The surface this antibody Fv covers on FlhD, a flagellar transcriptional activator from Pseudomonadota, is built from helices and their adjoining loops. It joins a stretch near the N-terminus to one much later in the chain, mixing acidic side chains with hydrophobic ones and glycines.

Target: MTGQGDIFDAIAEFNRAYLVLAQRILRIDYEQGKRQLGISDAIAASIDALTLDQIDELAAGGELVCEFRAENAPGRA

Starting design: VH: QVQLQESGPGLVKPSQTLSLTCSFSGFSKLGYLLPFGWIRQPSGKGLEWLAYITGRDNKYYNPSLKSRLTISKDTSKNQVSLKITSVTAADTAVYFCARLAYRYFKYWGQGTLVTVSS VL: DIQMTQSTSSLSASVGDRVTITCRASQRISKRLAWYQQKPGKAVKLLIYYASKLQSGVPSRFSGSGSGTDYTLTISSLQQEDFATYFCQQYYSIPLTFGQGTKLEIK

Predicted complex (target, then binder):
């Protein structure tokens, strides 16, 4: 059985890949990038402003930085 | 660059609640997604982990003190707070805040001394 | 709870020496181990994480090794600024726990 280190490394690798891709998507077409990523303007502006060092820091936080979109979620306004 | 600054009362009387605040800066606007925690060190002694809080607001406490500890985060002020209820002389220590990567402490504040004395 | 033991509380050495500090966990921790340096009046500094990975900005004379329960921090050629107290910490399980520290002093 693999230990939590393997999962931690996998989460960091995924987070880094996601943030790099998200930043690239936003830089190609900012408005469509927001819709494609399912993120608010505030989050999009923040991702667009990240340096590579900041991406590495966020990636290593231990939790996934993204989640599934909430489409037509019950109980939401 | 990355900075963490503890703020505390300096002196607290026994049985009172100790309140600590950590202000952090030098992170991106997404820095609130990073975990933060508290460690203490009594004079001339080792380090004791107290609590940490994640970006998703999950809270983890040292079981030996769990009933007395409350950790919280105010993302609008870039602050993390810790309260310790019913303090005694055994709670006299230097208190550090730190930013975690997963479960290890990547950046530490300078620490703030809290003395519990009548 | 996982106890971390640093069997040597104090170690004397000279500039230029190779120094090894040991840390033992009470159970296997799968390399979820960090090393810290503490100097009076300064913020604690992370040196090593995941047993052997060097934190950015830490001099390459620092290295870490180990697996299972036994871990080491090595300073390959001791410098004047390396005299400090060194702590190990496991992050395999809650509660997060530290070794009691090893003070490295000038011989």

Nothing here is measured experimentally: structures and binding effects alike are computed predictions. Numbering is sequential along each chain. Antibody residues are marked heavy or light, and unmarked ones belong to FlhD. Each variant is made from the best design so far, called the parent.

The first variant pairs heavy p.Arg56His with heavy p.Tyr102Lys, and its predicted classification is strongly affinity-enhancing. In CDR-H2, the histidine gives up arginine's links to Leu64 and Glu67 but adds a hydrogen bond to Glu63. In CDR-H3, the lysine keeps tyrosine's contact with Phe8 and backbone bond to Ala60 while adding a salt bridge to Asp9. The pose shifts, and light Arg32 also pairs with Asp9. Engaging that acid plausibly helps, though neither mutation can be credited alone. Both carry forward.

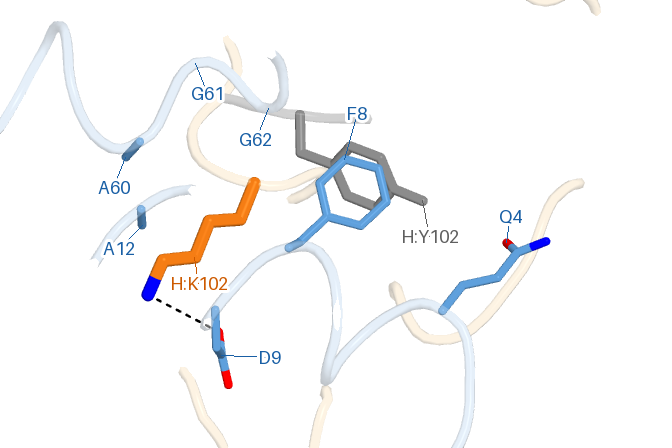
Heavy p.Tyr102Lys, with the old side chain gray, the new one orange, and target residues including Phe8, Asp9 and Ala60 blue. Each close-up shows one of several predicted models, with close polar atoms joined by dashes; a bond that most other predictions lack is treated as absent in the text.

Heavy p.Pro35Thr and heavy p.Tyr107Lys are evaluated together, and the computed call is neutral. In CDR-H1, threonine swaps proline's packing against Gly61 for a hydrogen bond to its backbone. In CDR-H3, lysine loses tyrosine's hold on Glu57. Heavy Phe27 meanwhile settles against Gln54, Glu57 and Leu58, perhaps compensating. The parent stays.

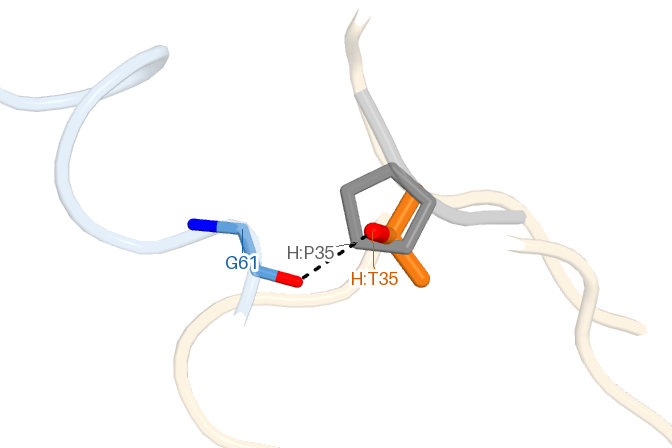
Heavy p.Pro35Thr beside target Gly61.

Modeling suggests that with heavy p.Tyr107Arg alone, the binder retains its affinity. The hydrogen bond and packing with Glu57 disappear again, and heavy Phe27 makes the same new contacts. The tyrosine seems replaceable, but neither positive substitute forms a salt bridge. The parent is unchanged.

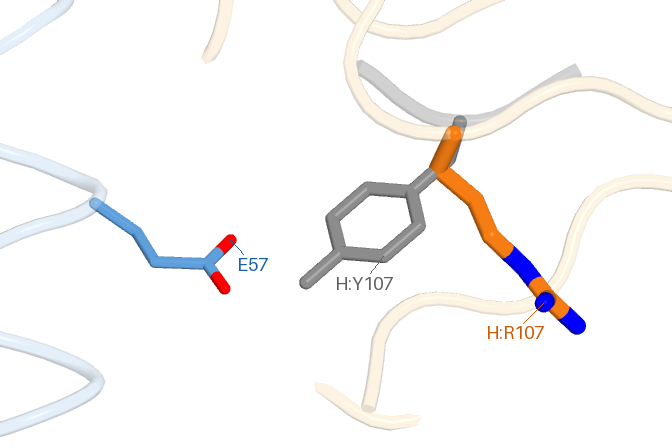
Heavy p.Tyr107Arg with target Glu57.

In this model, heavy p.Thr54Arg appears to leave the binder far worse at binding. The CDR-H2 threonine nestles against Glu63 and hydrogen-bonds to it. Arginine may be too long for that spot despite its complementary charge, but the variant cannot be placed reliably, so this is a guess.

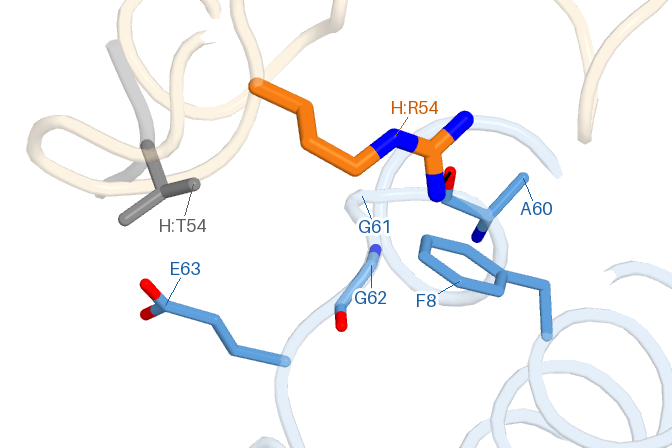
Heavy p.Thr54Arg with target Phe8 and Ala60 through Glu63.

Against the parent, heavy p.Pro35Asn likely loses on binding. Asparagine keeps the contact with Gly61 and adds a hydrogen bond to its backbone, while light Tyr92 leaves Gly3. As with threonine, the new bond brings no net gain, possibly because proline's rigidity helps shape the loop.

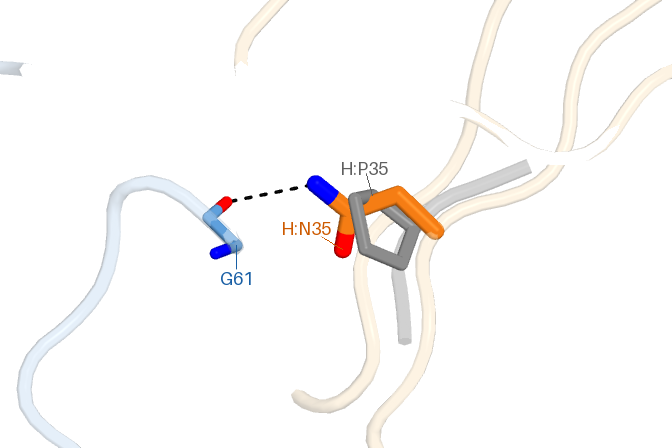
Heavy p.Pro35Asn next to target Gly61.

Heavy p.Ala101Tyr is classified by the prediction as affinity-neutral. Where the CDR-H3 alanine only grazes Ala60, tyrosine lies across Asp56, Glu57 and Ala60 and hydrogen-bonds to Asp56. However, heavy Lys102 comes off Phe8 and heavy Tyr107 loses its bond to Glu57. Gains and losses may cancel, and the parent stands.

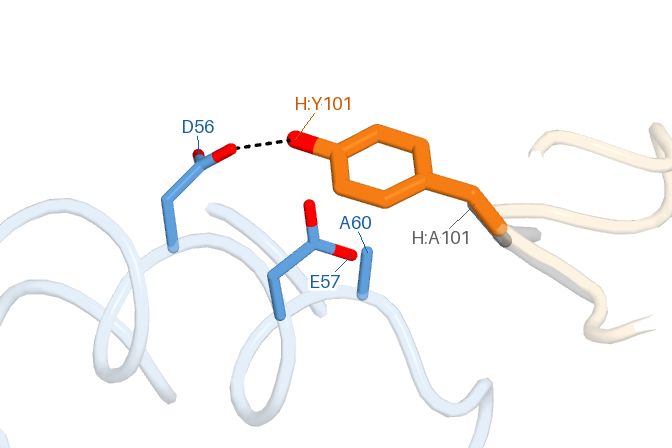
Heavy p.Ala101Tyr with target Asp56, Glu57 and Ala60.

When heavy p.Arg103Asp is evaluated, the computed call is strongly unfavorable. Both side chains rest against Phe8 from CDR-H3, so the contacts do not explain the drop. A reasonable inference is that negative charge is unwelcome on a surface already rich in acids.

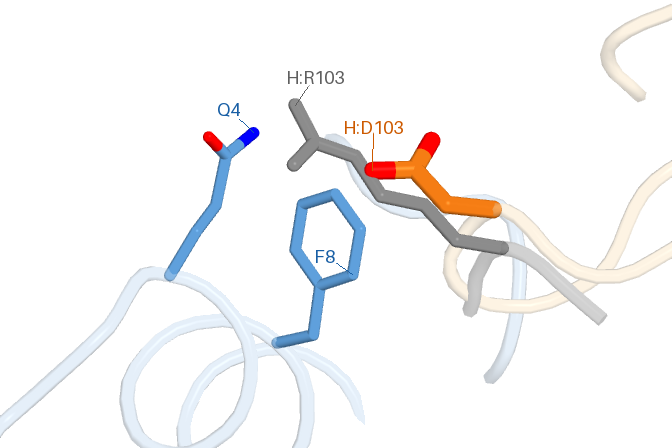
Heavy p.Arg103Asp near target Gln4 and Phe8.

Modeling suggests that with heavy p.Leu34Trp and heavy p.Tyr52Leu, the binder loses affinity. The CDR-H1 tryptophan meets Leu58 just as leucine does, finding no new partner for its bulk. The CDR-H2 leucine loses tyrosine's faint touch on Phe8. Either mutation could be responsible, and neither is kept.

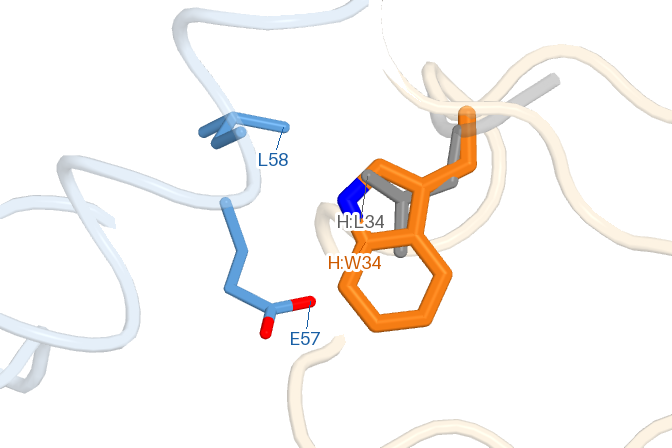
Heavy p.Leu34Trp beside target Glu57 and Leu58.

In this model, heavy p.His56Tyr appears to weaken binding. Tyrosine preserves the backbone bond and packing with Glu63 but lacks histidine's additional hydrogen bond, and heavy Lys102 slips off Phe8. The smaller ring probably positions its donor better for the carboxylate, and histidine stays.

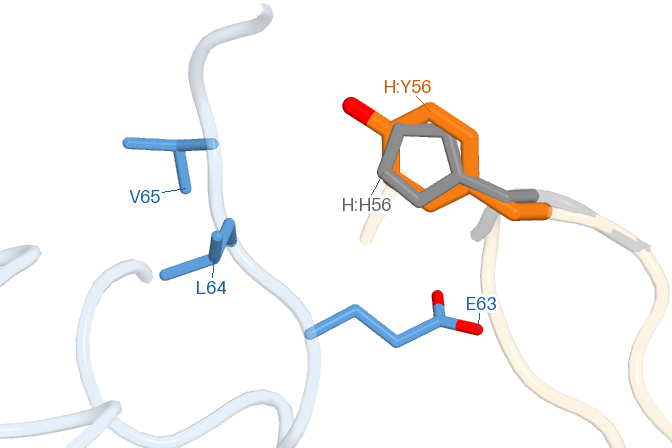
Heavy p.His56Tyr with target Glu63, Leu64 and Val65.

Against the parent, light p.Tyr92Gln likely wins on binding. This CDR-L3 position touches Gly3 before and after, so the contacts offer no clear explanation. A flexible amide may suit the exposed backbone near the target's N-terminus better than a bulky ring. This variant becomes the parent.

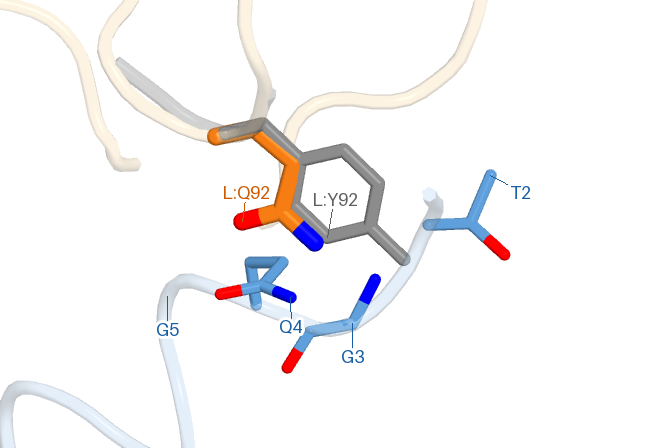
Light p.Tyr92Gln alongside target Thr2 through Gly5.

For heavy p.Leu33Phe, the predicted classification is affinity-reducing. The CDR-H1 leucine leans on Leu58 in the parent, whereas phenylalanine finds no lasting contact, and heavy Leu30 pulls away from Ser46 and Ile47. The ring seems to disturb how the loop sits.

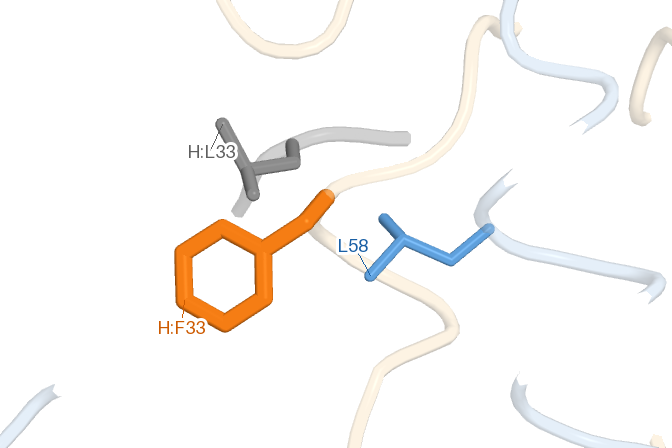
Heavy p.Leu33Phe with target Leu58.

Heavy p.Leu33Trp and heavy p.Arg103Tyr are evaluated as a pair, and the computed call is strongly unfavorable. They keep their respective partners, Leu58 and Phe8, but heavy Leu30 loses Ile47 and Leu50, and heavy Lys102 loses its packing against Asp9. The rings may displace their neighbors, though the two effects cannot be separated.

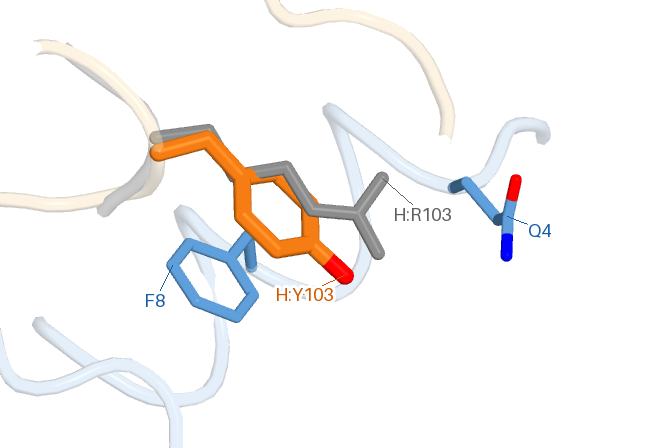
Heavy p.Arg103Tyr near target Gln4 and Phe8.

Modeling suggests that with light p.Arg32Tyr, the binder gains affinity. The CDR-L1 arginine forms salt bridges with Asp6 and Asp9. Tyrosine instead lies along Gly5, Asp6 and Asp9, hydrogen-bonding to Asp9 and the backbone of Asp6, while light Gln92 gains a bond to the backbone of Gly5. That fit may outweigh salt bridges that compete with water. This is the new parent.

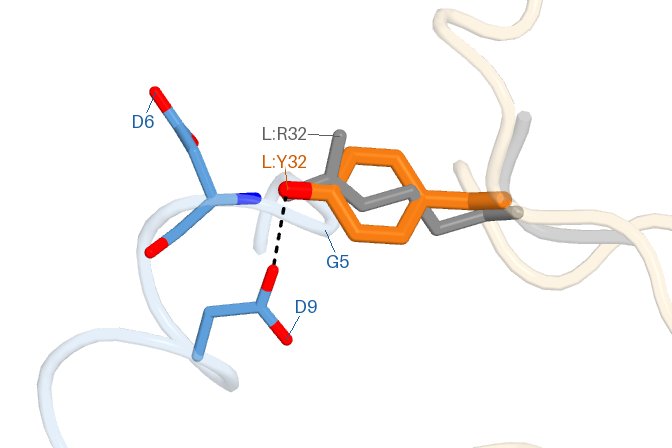
Light p.Arg32Tyr with target Gly5, Asp6 and Asp9.

In this model, heavy p.Ser28Gly with heavy p.Arg99Pro appears to leave the binder far worse at binding. The CDR-H1 position only brushes the target either way, but the CDR-H3 proline removes a salt bridge to Glu57, and heavy Lys106 loses its own bridge there too. That double loss is a plausible cause, although both mutations could also reshape their loops.

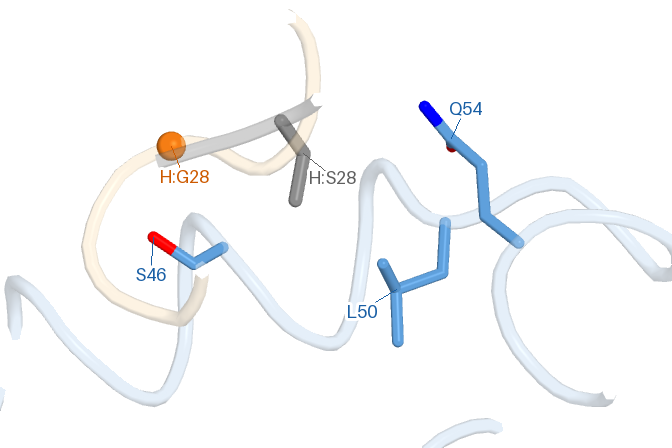
Heavy p.Ser28Gly with target Ser46, Leu50 and Gln54.

Against the parent, heavy p.Arg103Met likely ties on binding. Methionine maintains the contact with Phe8 and also reaches Gln4. Set beside the aspartate result, this suggests that a long, flexible side chain serves here with or without positive charge. The parent is retained.

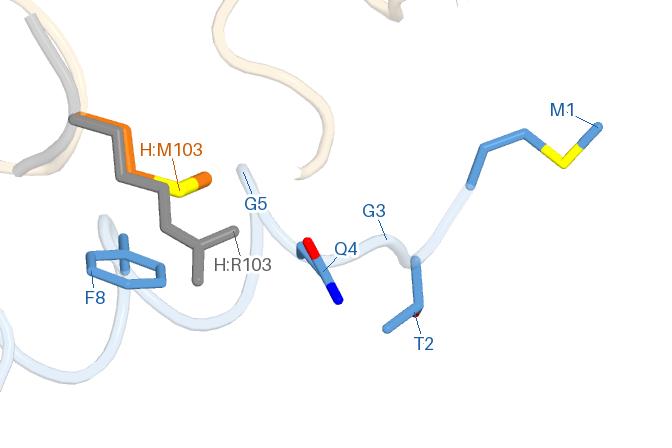
Heavy p.Arg103Met with target Met1 through Gly5 and Phe8.

The best design overall carries heavy p.Arg56His, heavy p.Tyr102Lys, light p.Tyr92Gln and light p.Arg32Tyr. It is predicted to bind far better than the starting design, and its interface is modeled with confidence.

Final design: VH: QVQLQESGPGLVKPSQTLSLTCSFSGFSKLGYLLPFGWIRQPSGKGLEWLAYITGHDNKYYNPSLKSRLTISKDTSKNQVSLKITSVTAADTAVYFCARLAKRYFKYWGQGTLVTVSS VL: DIQMTQSTSSLSASVGDRVTITCRASQRISKYLAWYQQKPGKAVKLLIYYASKLQSGVPSRFSGSGSGTDYTLTISSLQQEDFATYFCQQYQSIPLTFGQGTKLEIK

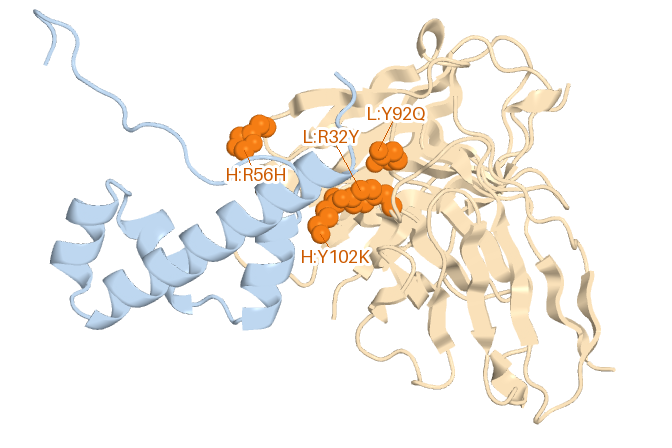
The final complex, with FlhD pale blue, the antibody pale orange and side chains that differ from the start as orange spheres.

So what does FlhD want from a binder? The predictions favor a well-placed partner for each of three acids. Glu57 takes salt bridges from heavy Arg99 and heavy Lys106. Asp9 takes one from heavy Lys102, plus a hydrogen bond from light Tyr32. Glu63 suits compact polar side chains: heavy Thr54, heavy His56 and heavy Asn58.

Around Leu58, the predictions favor a hydrophobic cluster of heavy Phe27 and leucines at heavy positions 30, 33 and 34. Phe8 accepts arginine or methionine at heavy position 103, and the N-terminal backbone suits light Gln92.

The changes they disfavor are an acid at heavy position 103, larger rings at heavy positions 33 and 56, arginine at heavy position 54, asparagine at heavy position 35 and, less certainly, anything that breaks the bridges to Glu57. Even on this acidic surface, extra positive charge or extra contact is not by itself enough to improve predicted binding.